# Designing a minibinder against a YqaJ recombinase family protein

This site poses a problem of mixed chemistry: its helices and loops expose aromatic rings, prolines and aliphatic side chains among many charges. A binder must cover the oily patches without stranding polar groups away from water. The target is a YqaJ viral recombinase family protein from the Bacillus cereus group, possibly a single domain, and the binder has 74 residues and two helices.

Target sequence: RTDLKVRTCNAILQHPDYPWMLANVDRLVVGEKVGLECKTASEYLKKEWEGEEIPASYLLQCQHYMAVTGYKAWWIAVLIGGNKFIYKKIDRDEEIIQYLIDIEKDFWLNHVEKRIPPMFDGSDASSTLLKEMYPDSVEDSEIELGNEVELLIEARDQVEKEIKALEEQKTEYENKIKEKLGSNEVGKTENYKVSWKTQFSNRIDSKRLKEEQPELYKQYSKESKSRKFTVK

Starting binder: MKMSKSERKKRKRRIKKIKKLLKAGFKLFMFVFFYIYFRKRPDDDDDDDDDYEDLKLLFLRFFSYFLKKLAKLQ

Predicted starting complex, target first:
Amino acid sequence: RTDLKVRTCNAILQHPDYPWMLANVDRLVVGEKVGLECKTASEYLKKEWEGEEIPASYLLQCQHYMAVTGYKAWWIAVLIGGNKFIYKKIDRDEEIIQYLIDIEKDFWLNHVEKRIPPMFDGSDASSTLLKEMYPDSVEDSEIELGNEVELLIEARDQVEKEIKALEEQKTEYENKIKEKLGSNEVGKTENYKVSWKTQFSNRIDSKRLKEEQPELYKQYSKESKSRKFTVK
Amino acid sequence: MKMSKSERKKRKRRIKKIKKLLKAGFKLFMFVFFYIYFRKRPDDDDDDDDDYEDLKLLFLRFFSYFLKKLAKLQ
Repeated sequence: RTDLKVRTCNAILQHPDYPWMLANVDRLVVGEKVGLECKTASEYLKKEWEGEEIPASYLLQCQHYMAVTGYKAWWIAVLIGGNKFIYKKIDRDEEIIQYLIDIEKDFWLNHVEKRIPPMFDGSDASSTLLKEMYPDSVEDSEIELGNEVELLIEARDQVEKEIKALEEQKTEYENKIKEKLGSNEVGKTENYKVSWKTQFSNRIDSKRLKEEQPELYKQYSKESKSRKFTVK
Repeated sequence: MKMSKSERKKRKRRIKKIKKLLKAGFKLFMFVFFYIYFRKRPDDDDDDDDDYEDLKLLFLRFFSYFLKKLAKLQ
């Protein structure tokens, strides 16, 4: 649809002020300060591309390229289902670019360069990483932990008490609703549907299977390993 | 080109949503990059200048992957 001439970029580009900000761009438009990013997408993602907005990831990728190059615009060309092209122009957004720079700069300067680990918090990312870093314990090992750990334990215990109290309150509301349902499976209000149905399930009696059919039990058993965390 | 009050409010909500998505995803990227890949290179860290350039290239590769992965989290 456009008569733009493009060329491949064979070099890794670097932001002039932020040396860690590198870009491996796809193509550049000849004679203009504009880039081109080519993507493919499956047919079932077609609706995401039919609106005026593009997916956030592609927007962020193009803004990253514009931050590194200084360019004011980027084209994205998407081949949907192998047979339909869509072209969209993305203008430079200084607010998004500054946010990208801020988060990357903080990480690079304050953690990577200084070799200071990011702080662990309550996120799933932190928990997953700790399992990857410390999958096994050293047998019979013990360490003395400082006062800061004692304070962490006390804070954890206080939060646990609060959680238990809130769970009891939630259960009270649920029990009052159940009492109103009685033997009925479904109840409705103006804005809500409540369900309390009898369920039937079949469960394997693994203890009996192990005792009566040990070879079958062994054939379908898989050993697993984990570390158990406890506080006394 | 002037934007209406309604169009500026719509843009601000979109940018706020994008920033929230990026912040959450970058936290995961930050942990994976530092603890799994960066720390796994202790034997290659004898030369500071070469190590720094290698770290930038590693960051480029995983940041590019992170941006692609972020699309699938929408």

Every structure here, and every gain or loss in binding, is a computed estimate rather than a measurement. Each variant is built on and compared with the working design, the best so far. Replacements are always in the binder.

## Ile11 and Ile34

With isoleucine in place of both Arg11 and Phe34, the variant is predicted to perform far worse than the start. Arg11 forms a salt bridge with target Asp93, while Phe34 lies against target Phe107, His111 and the Arg115–Pro118 loop. The variant has no reliable pose, so either loss could be responsible.

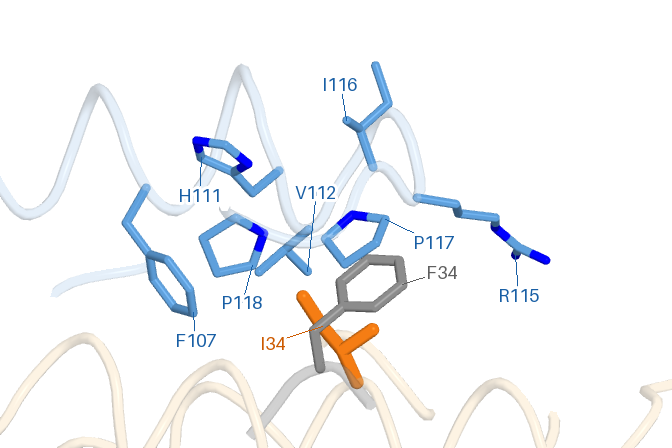
Isoleucine in place of Phe34 near target Phe107, His111 and Pro118, with the old side chain gray, the new orange and the target blue. Throughout, dashed lines are the polar contacts of just the one model drawn; the text follows the consensus of the predictions, so the two can differ.

## Leu31 and Tyr62

With leucine in place of Phe31 and tyrosine in place of Phe62, predicted association is favored over the working design. Leu31 keeps target Pro118, Phe120 and Leu129, trading Met119 for Ala125 and Ser126. Position 62 makes no lasting contact either way, so leucine's fit is the likelier, though unproven, cause. Both replacements carry forward.

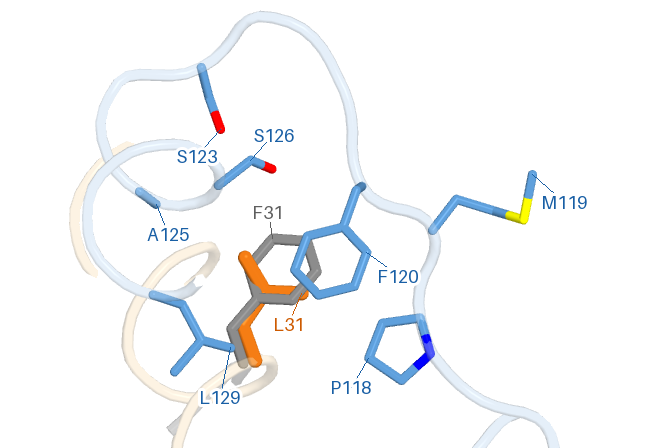
Leucine in place of Phe31 near target Pro118, Ala125 and Leu129.

## Ala18 and Lys71

With alanine in place of Ile18 and lysine in place of Ala71, predicted binding goes down. Position 18 still meets target Leu60, presumably covering less of it, and Lys71 only grazes the target. Binder Arg14 also loses its backbone hydrogen bond to target Ile54.

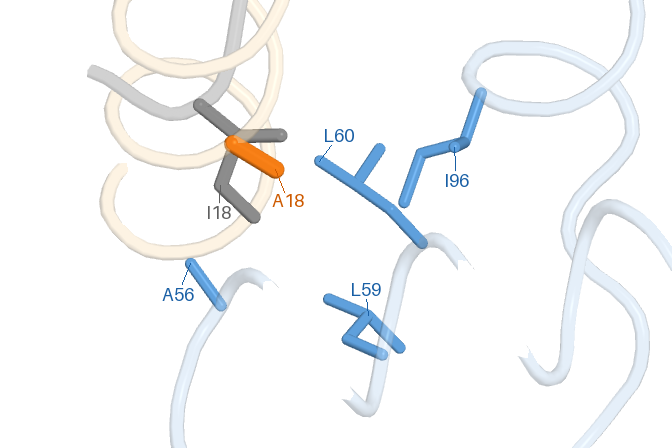
Alanine in place of Ile18 near target Leu59, Leu60 and Ile96.

## Glu30, Tyr33 and Lys67

The model suggests that glutamate in place of Met30, tyrosine in place of Phe33 and lysine in place of Leu67 leave affinity much lower. Positions 30 and 33 keep their partners, but Glu30 brings a carboxylate against nonpolar target Phe107 and Pro118. Lys67 leaves target His64 and approaches target Lys39, a like charge. Either mismatch could contribute.

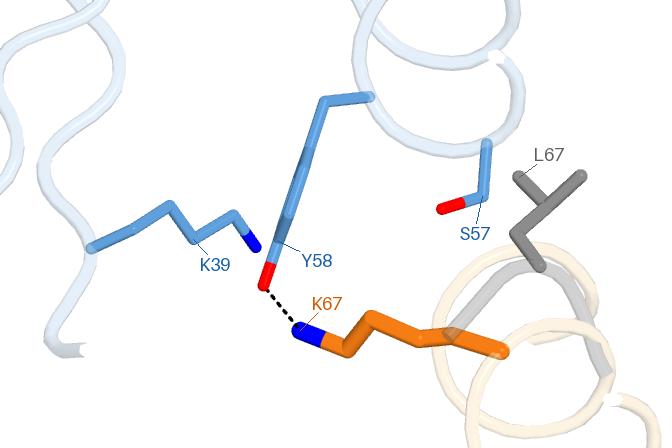
Lysine in place of Leu67 near target Lys39 and Tyr58, with the old binder laid onto the new pose.

## Leu14 and Met59

With leucine in place of Arg14 and methionine in place of Phe59, the variant is predicted to perform far worse. Leucine touches target Leu59 but cannot reproduce arginine's salt bridge to target Glu53 or hydrogen bond to Ile54. Met59 stays against target Phe107 and Trp108, without a ring to pack on theirs.

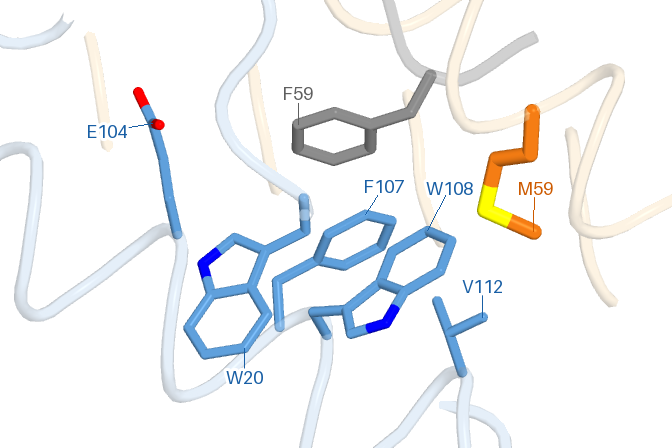
Methionine in place of Phe59 near target Phe107 and Trp108.

## Tyr26, Phe31 and Gln67

With tyrosine in place of Phe26, phenylalanine in place of Leu31 and glutamine in place of Leu67, predicted association is strongly disfavored, with no dependable pose. The starting binder accommodates Phe31, so suspicion falls more on the added polar groups, where Phe26 meets target Ile103, Glu104 and Phe107 and Leu67 meets target His64.

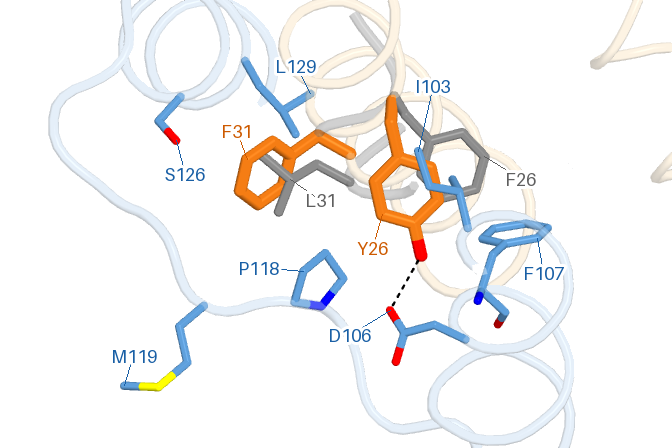
Phenylalanine in place of Leu31 and tyrosine in place of Phe26 near target Ile103, Phe107 and Pro118.

## Met59 and Lys71

With methionine in place of Phe59 and lysine in place of Ala71, predicted binding falls. Position 59 loses target Glu104 while keeping Phe107 and Trp108. Lys71 merely brushes target Ser57 and Tyr58, apparently offering little in return.

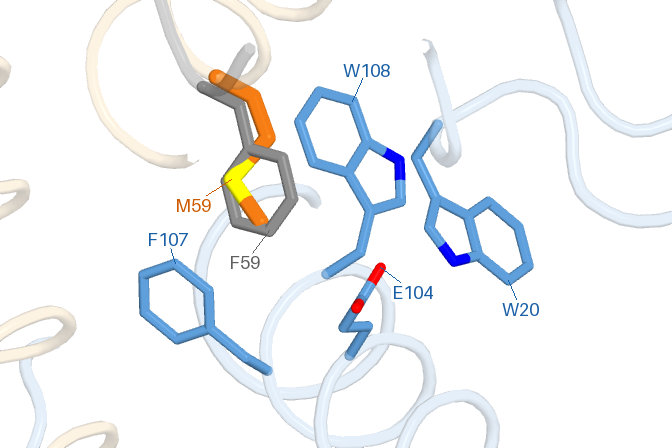
Methionine in place of Phe59 near target Glu104, Phe107 and Trp108.

## Leu14 and Ala55

The model suggests that leucine in place of Arg14 and alanine in place of Leu55 leave affinity far lower. Neither new residue holds a steady contact, so the polar links to target Glu53 and Ile54 vanish along with Leu55's packing against target Trp108. A new salt bridge from binder Asp49 to target Arg115 apparently cannot compensate.

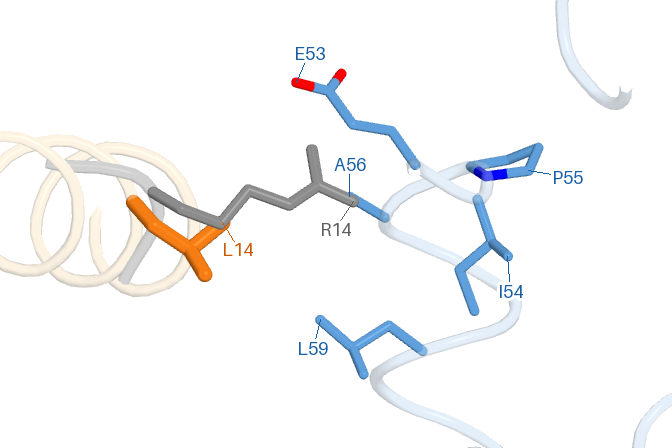
Leucine in place of Arg14 near target Glu53 and Ile54.

## Met63 and Ile67

With methionine in place of Phe63 and isoleucine in place of Leu67, the variant is predicted to perform much worse. Position 63 keeps target Glu104 but loses His64, while Ile67 keeps target His64 and adds Gln61. Losing the ring beside that histidine is a plausible cost.

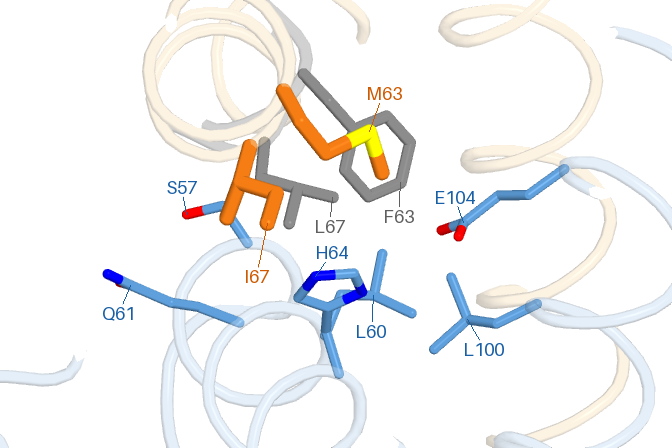
Isoleucine in place of Leu67 and methionine in place of Phe63 near target Gln61, His64 and Glu104.

## Lys30 and Ala35

With lysine in place of Met30 and alanine in place of Tyr35, predicted association is favored. Lys30 retains target Phe107 and Pro118, probably through its hydrocarbon stem. Ala35 keeps only target Leu129, giving up tyrosine's broad packing and its hydrogen bond to the target Pro118 backbone.

Those losses do not explain a gain, but binder Phe34 now reaches target Phe107 and His111, so less bulk may let the helix settle. Both replacements join the working design.

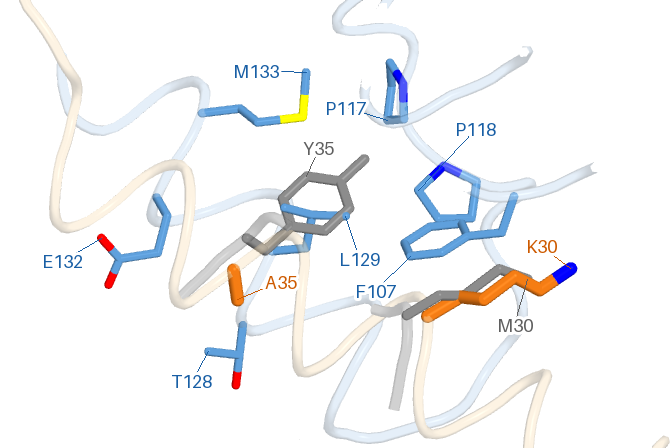
Alanine in place of Tyr35 and lysine in place of Met30 near target Phe107, Pro118 and Leu129.

## Met34, Arg42 and Glu74

With methionine in place of Phe34, arginine in place of Pro42 and glutamate in place of Gln74, predicted binding goes up. Flexible Met34 keeps most of the ring's partners, including target Phe107, His111 and Pro118. Positions 42 and 74, previously without steady contacts, now engage: Arg42 forms a salt bridge and backbone hydrogen bond with target Glu132, and Glu74 hydrogen-bonds to the target Ala56 backbone. Removing proline may also steady the helix. All three carry forward, their separate contributions unknown.

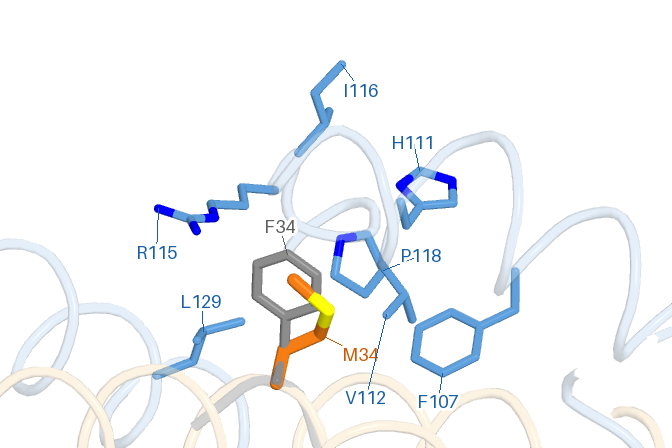
Methionine in place of Phe34 near target Phe107, His111 and Pro118.

## Ala18, His27 and Asn30

The model suggests that alanine in place of Ile18, histidine in place of Lys27 and asparagine in place of Lys30 leave affinity much lower. The salt bridge from position 27 to target Asp121 becomes a hydrogen bond, and Asn30 offers less hydrocarbon to target Phe107 and Pro118. Ala18 still touches target Leu60, but binder Arg14 again loses target Ile54, along with its Glu53 salt bridge.

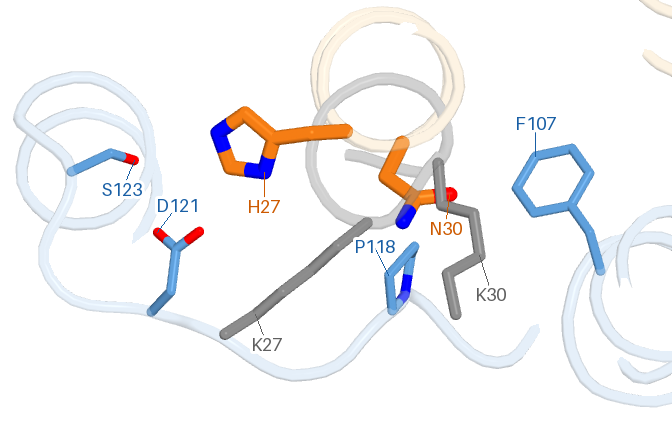
Asparagine in place of Lys30 and histidine in place of Lys27 near target Phe107, Pro118 and Asp121.

## Gln26, Ile31 and Met41

With glutamine in place of Phe26, isoleucine in place of Leu31 and methionine in place of Arg41, the variant is predicted to perform far worse and has no trustworthy pose. Methionine would remove a like charge beside target Arg115. Any benefit may be outweighed by losing the ring against target Ile103 and Phe107, or by altered branching near target Pro118.

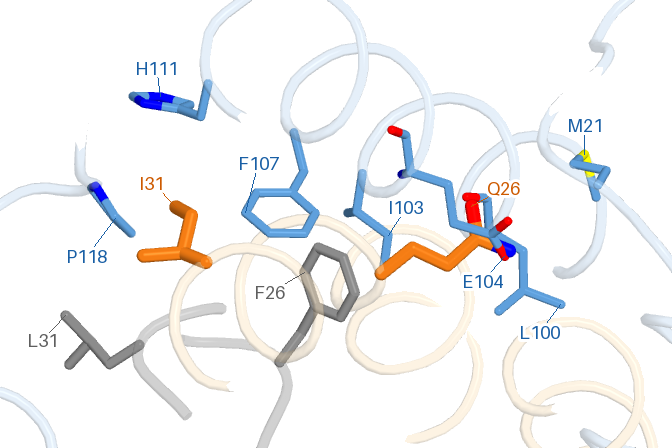
Isoleucine in place of Leu31 and glutamine in place of Phe26 near target Ile103, Phe107 and Pro118, with the variant laid onto the earlier design's pose.

## Met59 and Ile67

With methionine in place of Phe59 and isoleucine in place of Leu67, predicted association is heavily disfavored. Position 59 loses target Trp20 and Glu104, and position 67 trades target Leu60 for Gln61. The pose shifts, and binder Arg14 loses its salt bridge to target Glu53, suggesting that these packing changes reach the other helix.

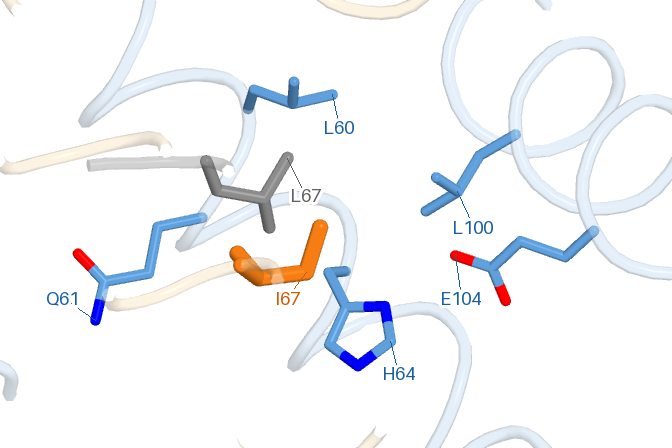
Isoleucine in place of Leu67 near target Leu60, Gln61 and His64.

## Met30, Pro35 and Glu52

With methionine in place of Lys30, proline in place of Ala35 and glutamate in place of Tyr52, predicted binding drops sharply, and no reliable pose emerges. Earlier designs tolerate Met30. More likely, proline disrupts the helix beside target Thr128 and Leu129, or Glu52 forfeits tyrosine's packing and hydrogen bonds with target Trp108 and Glu113 while repelling the latter.

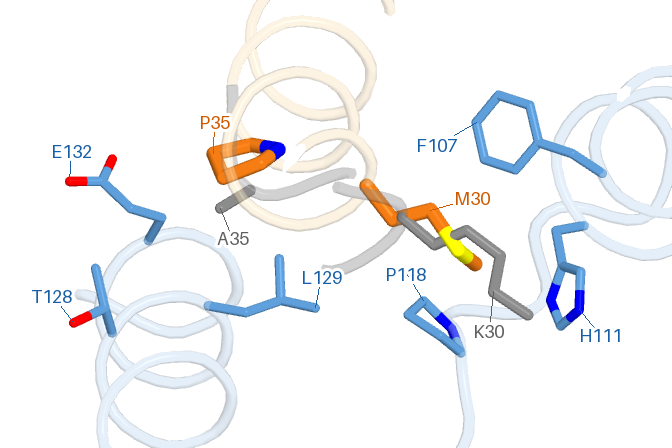
Methionine in place of Lys30 and proline in place of Ala35 near target Phe107, Pro118 and Leu129.

## Ala18 and Met59

The model suggests that alanine in place of Ile18 and methionine in place of Phe59 leave affinity far lower. Met59 again misses target Trp20 and Glu104. Ala18 keeps target Leu60, yet binder Arg14 loses target Ile54, as in every Ala18 variant, hinting that isoleucine helps position this stretch of helix.

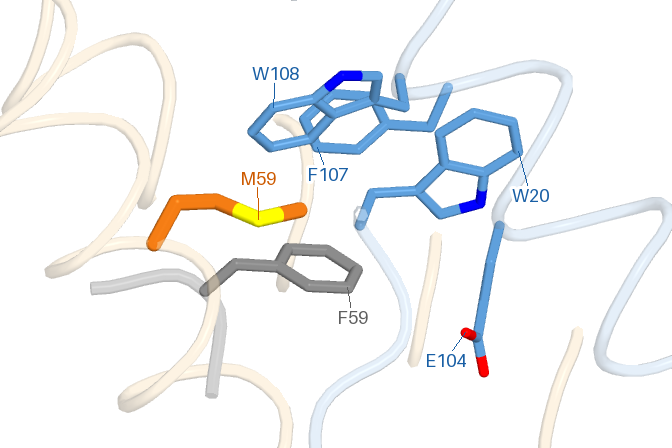
Methionine in place of Phe59 near target Trp20, Glu104 and Trp108.

## Arg10 and Met63

With arginine in place of Lys10 and methionine in place of Phe63, the variant is predicted to perform much worse. Either residue at position 10 only skims target Glu53. Met63 again loses target His64, making it the likelier cause, and binder Met34 loses target His111 and Arg115.

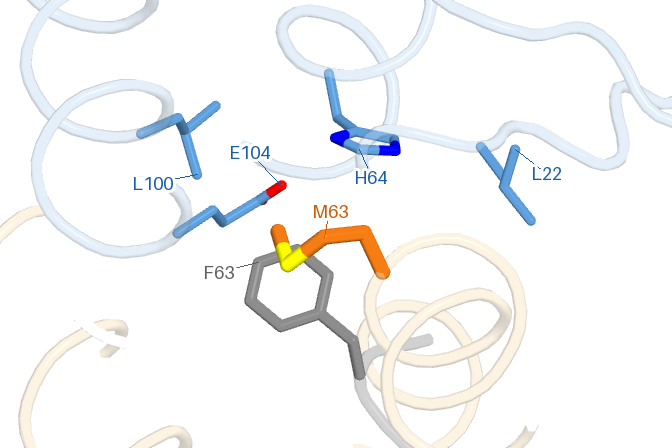
Methionine in place of Phe63 near target His64 and Glu104.

## Glu15, Ile34 and Leu59

With glutamate in place of Ile15, isoleucine in place of Met34 and leucine in place of Phe59, predicted association is strongly disfavored, and the pose is unreliable. Glu15 would put an acid where isoleucine rests on target Glu95 and Ile96. Ile34 branches near the backbone, which may fit poorly, and Leu59 lacks the ring. Their effects cannot be separated.

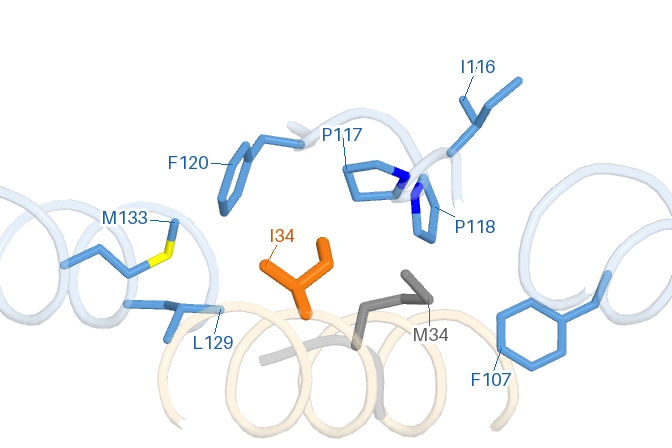
Isoleucine in place of Met34 near target Phe107, Pro118 and Leu129.

## What this target wants from a binder

The best design carries Lys30, Leu31, Met34, Ala35, Arg42, Tyr62 and Glu74. Its modelled interface is confident, and it is predicted to bind far better than the start.

Final binder: MKMSKSERKKRKRRIKKIKKLLKAGFKLFKLVFMAIYFRKRRDDDDDDDDDYEDLKLLFLRYFSYFLKKLAKLE

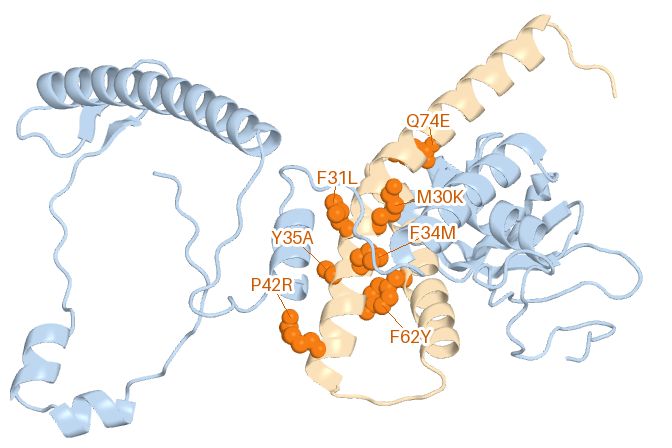
The final complex, with the target pale blue, the binder pale orange and side chains that differ from the start as orange spheres.

The predictions favor an aromatic core, with binder Phe26, Tyr52, Phe59 and Phe63 covering the surface around target His64, Phe107 and Trp108. Beside it, they favor aliphatic packing from binder Ile15, Ile18, Leu55 and Leu67. Along the target's Pro118 loop and Leu129 helix, the preferred binder combination is a long hydrocarbon stem at 30, leucine at 31, methionine at 34 and a small alanine at 35.

At the rim, they favor complementary charges: binder Arg11, Arg14, Lys27 and Arg42 face target Asp93, Glu53, Asp121 and Glu132, respectively.

Because replacements come in groups, each preference is an inference. The predictions argue against removing the core rings, shrinking Ile18 or Leu55, placing isoleucine at 34 or proline at 35, and putting charges against nonpolar patches or beside their own kind.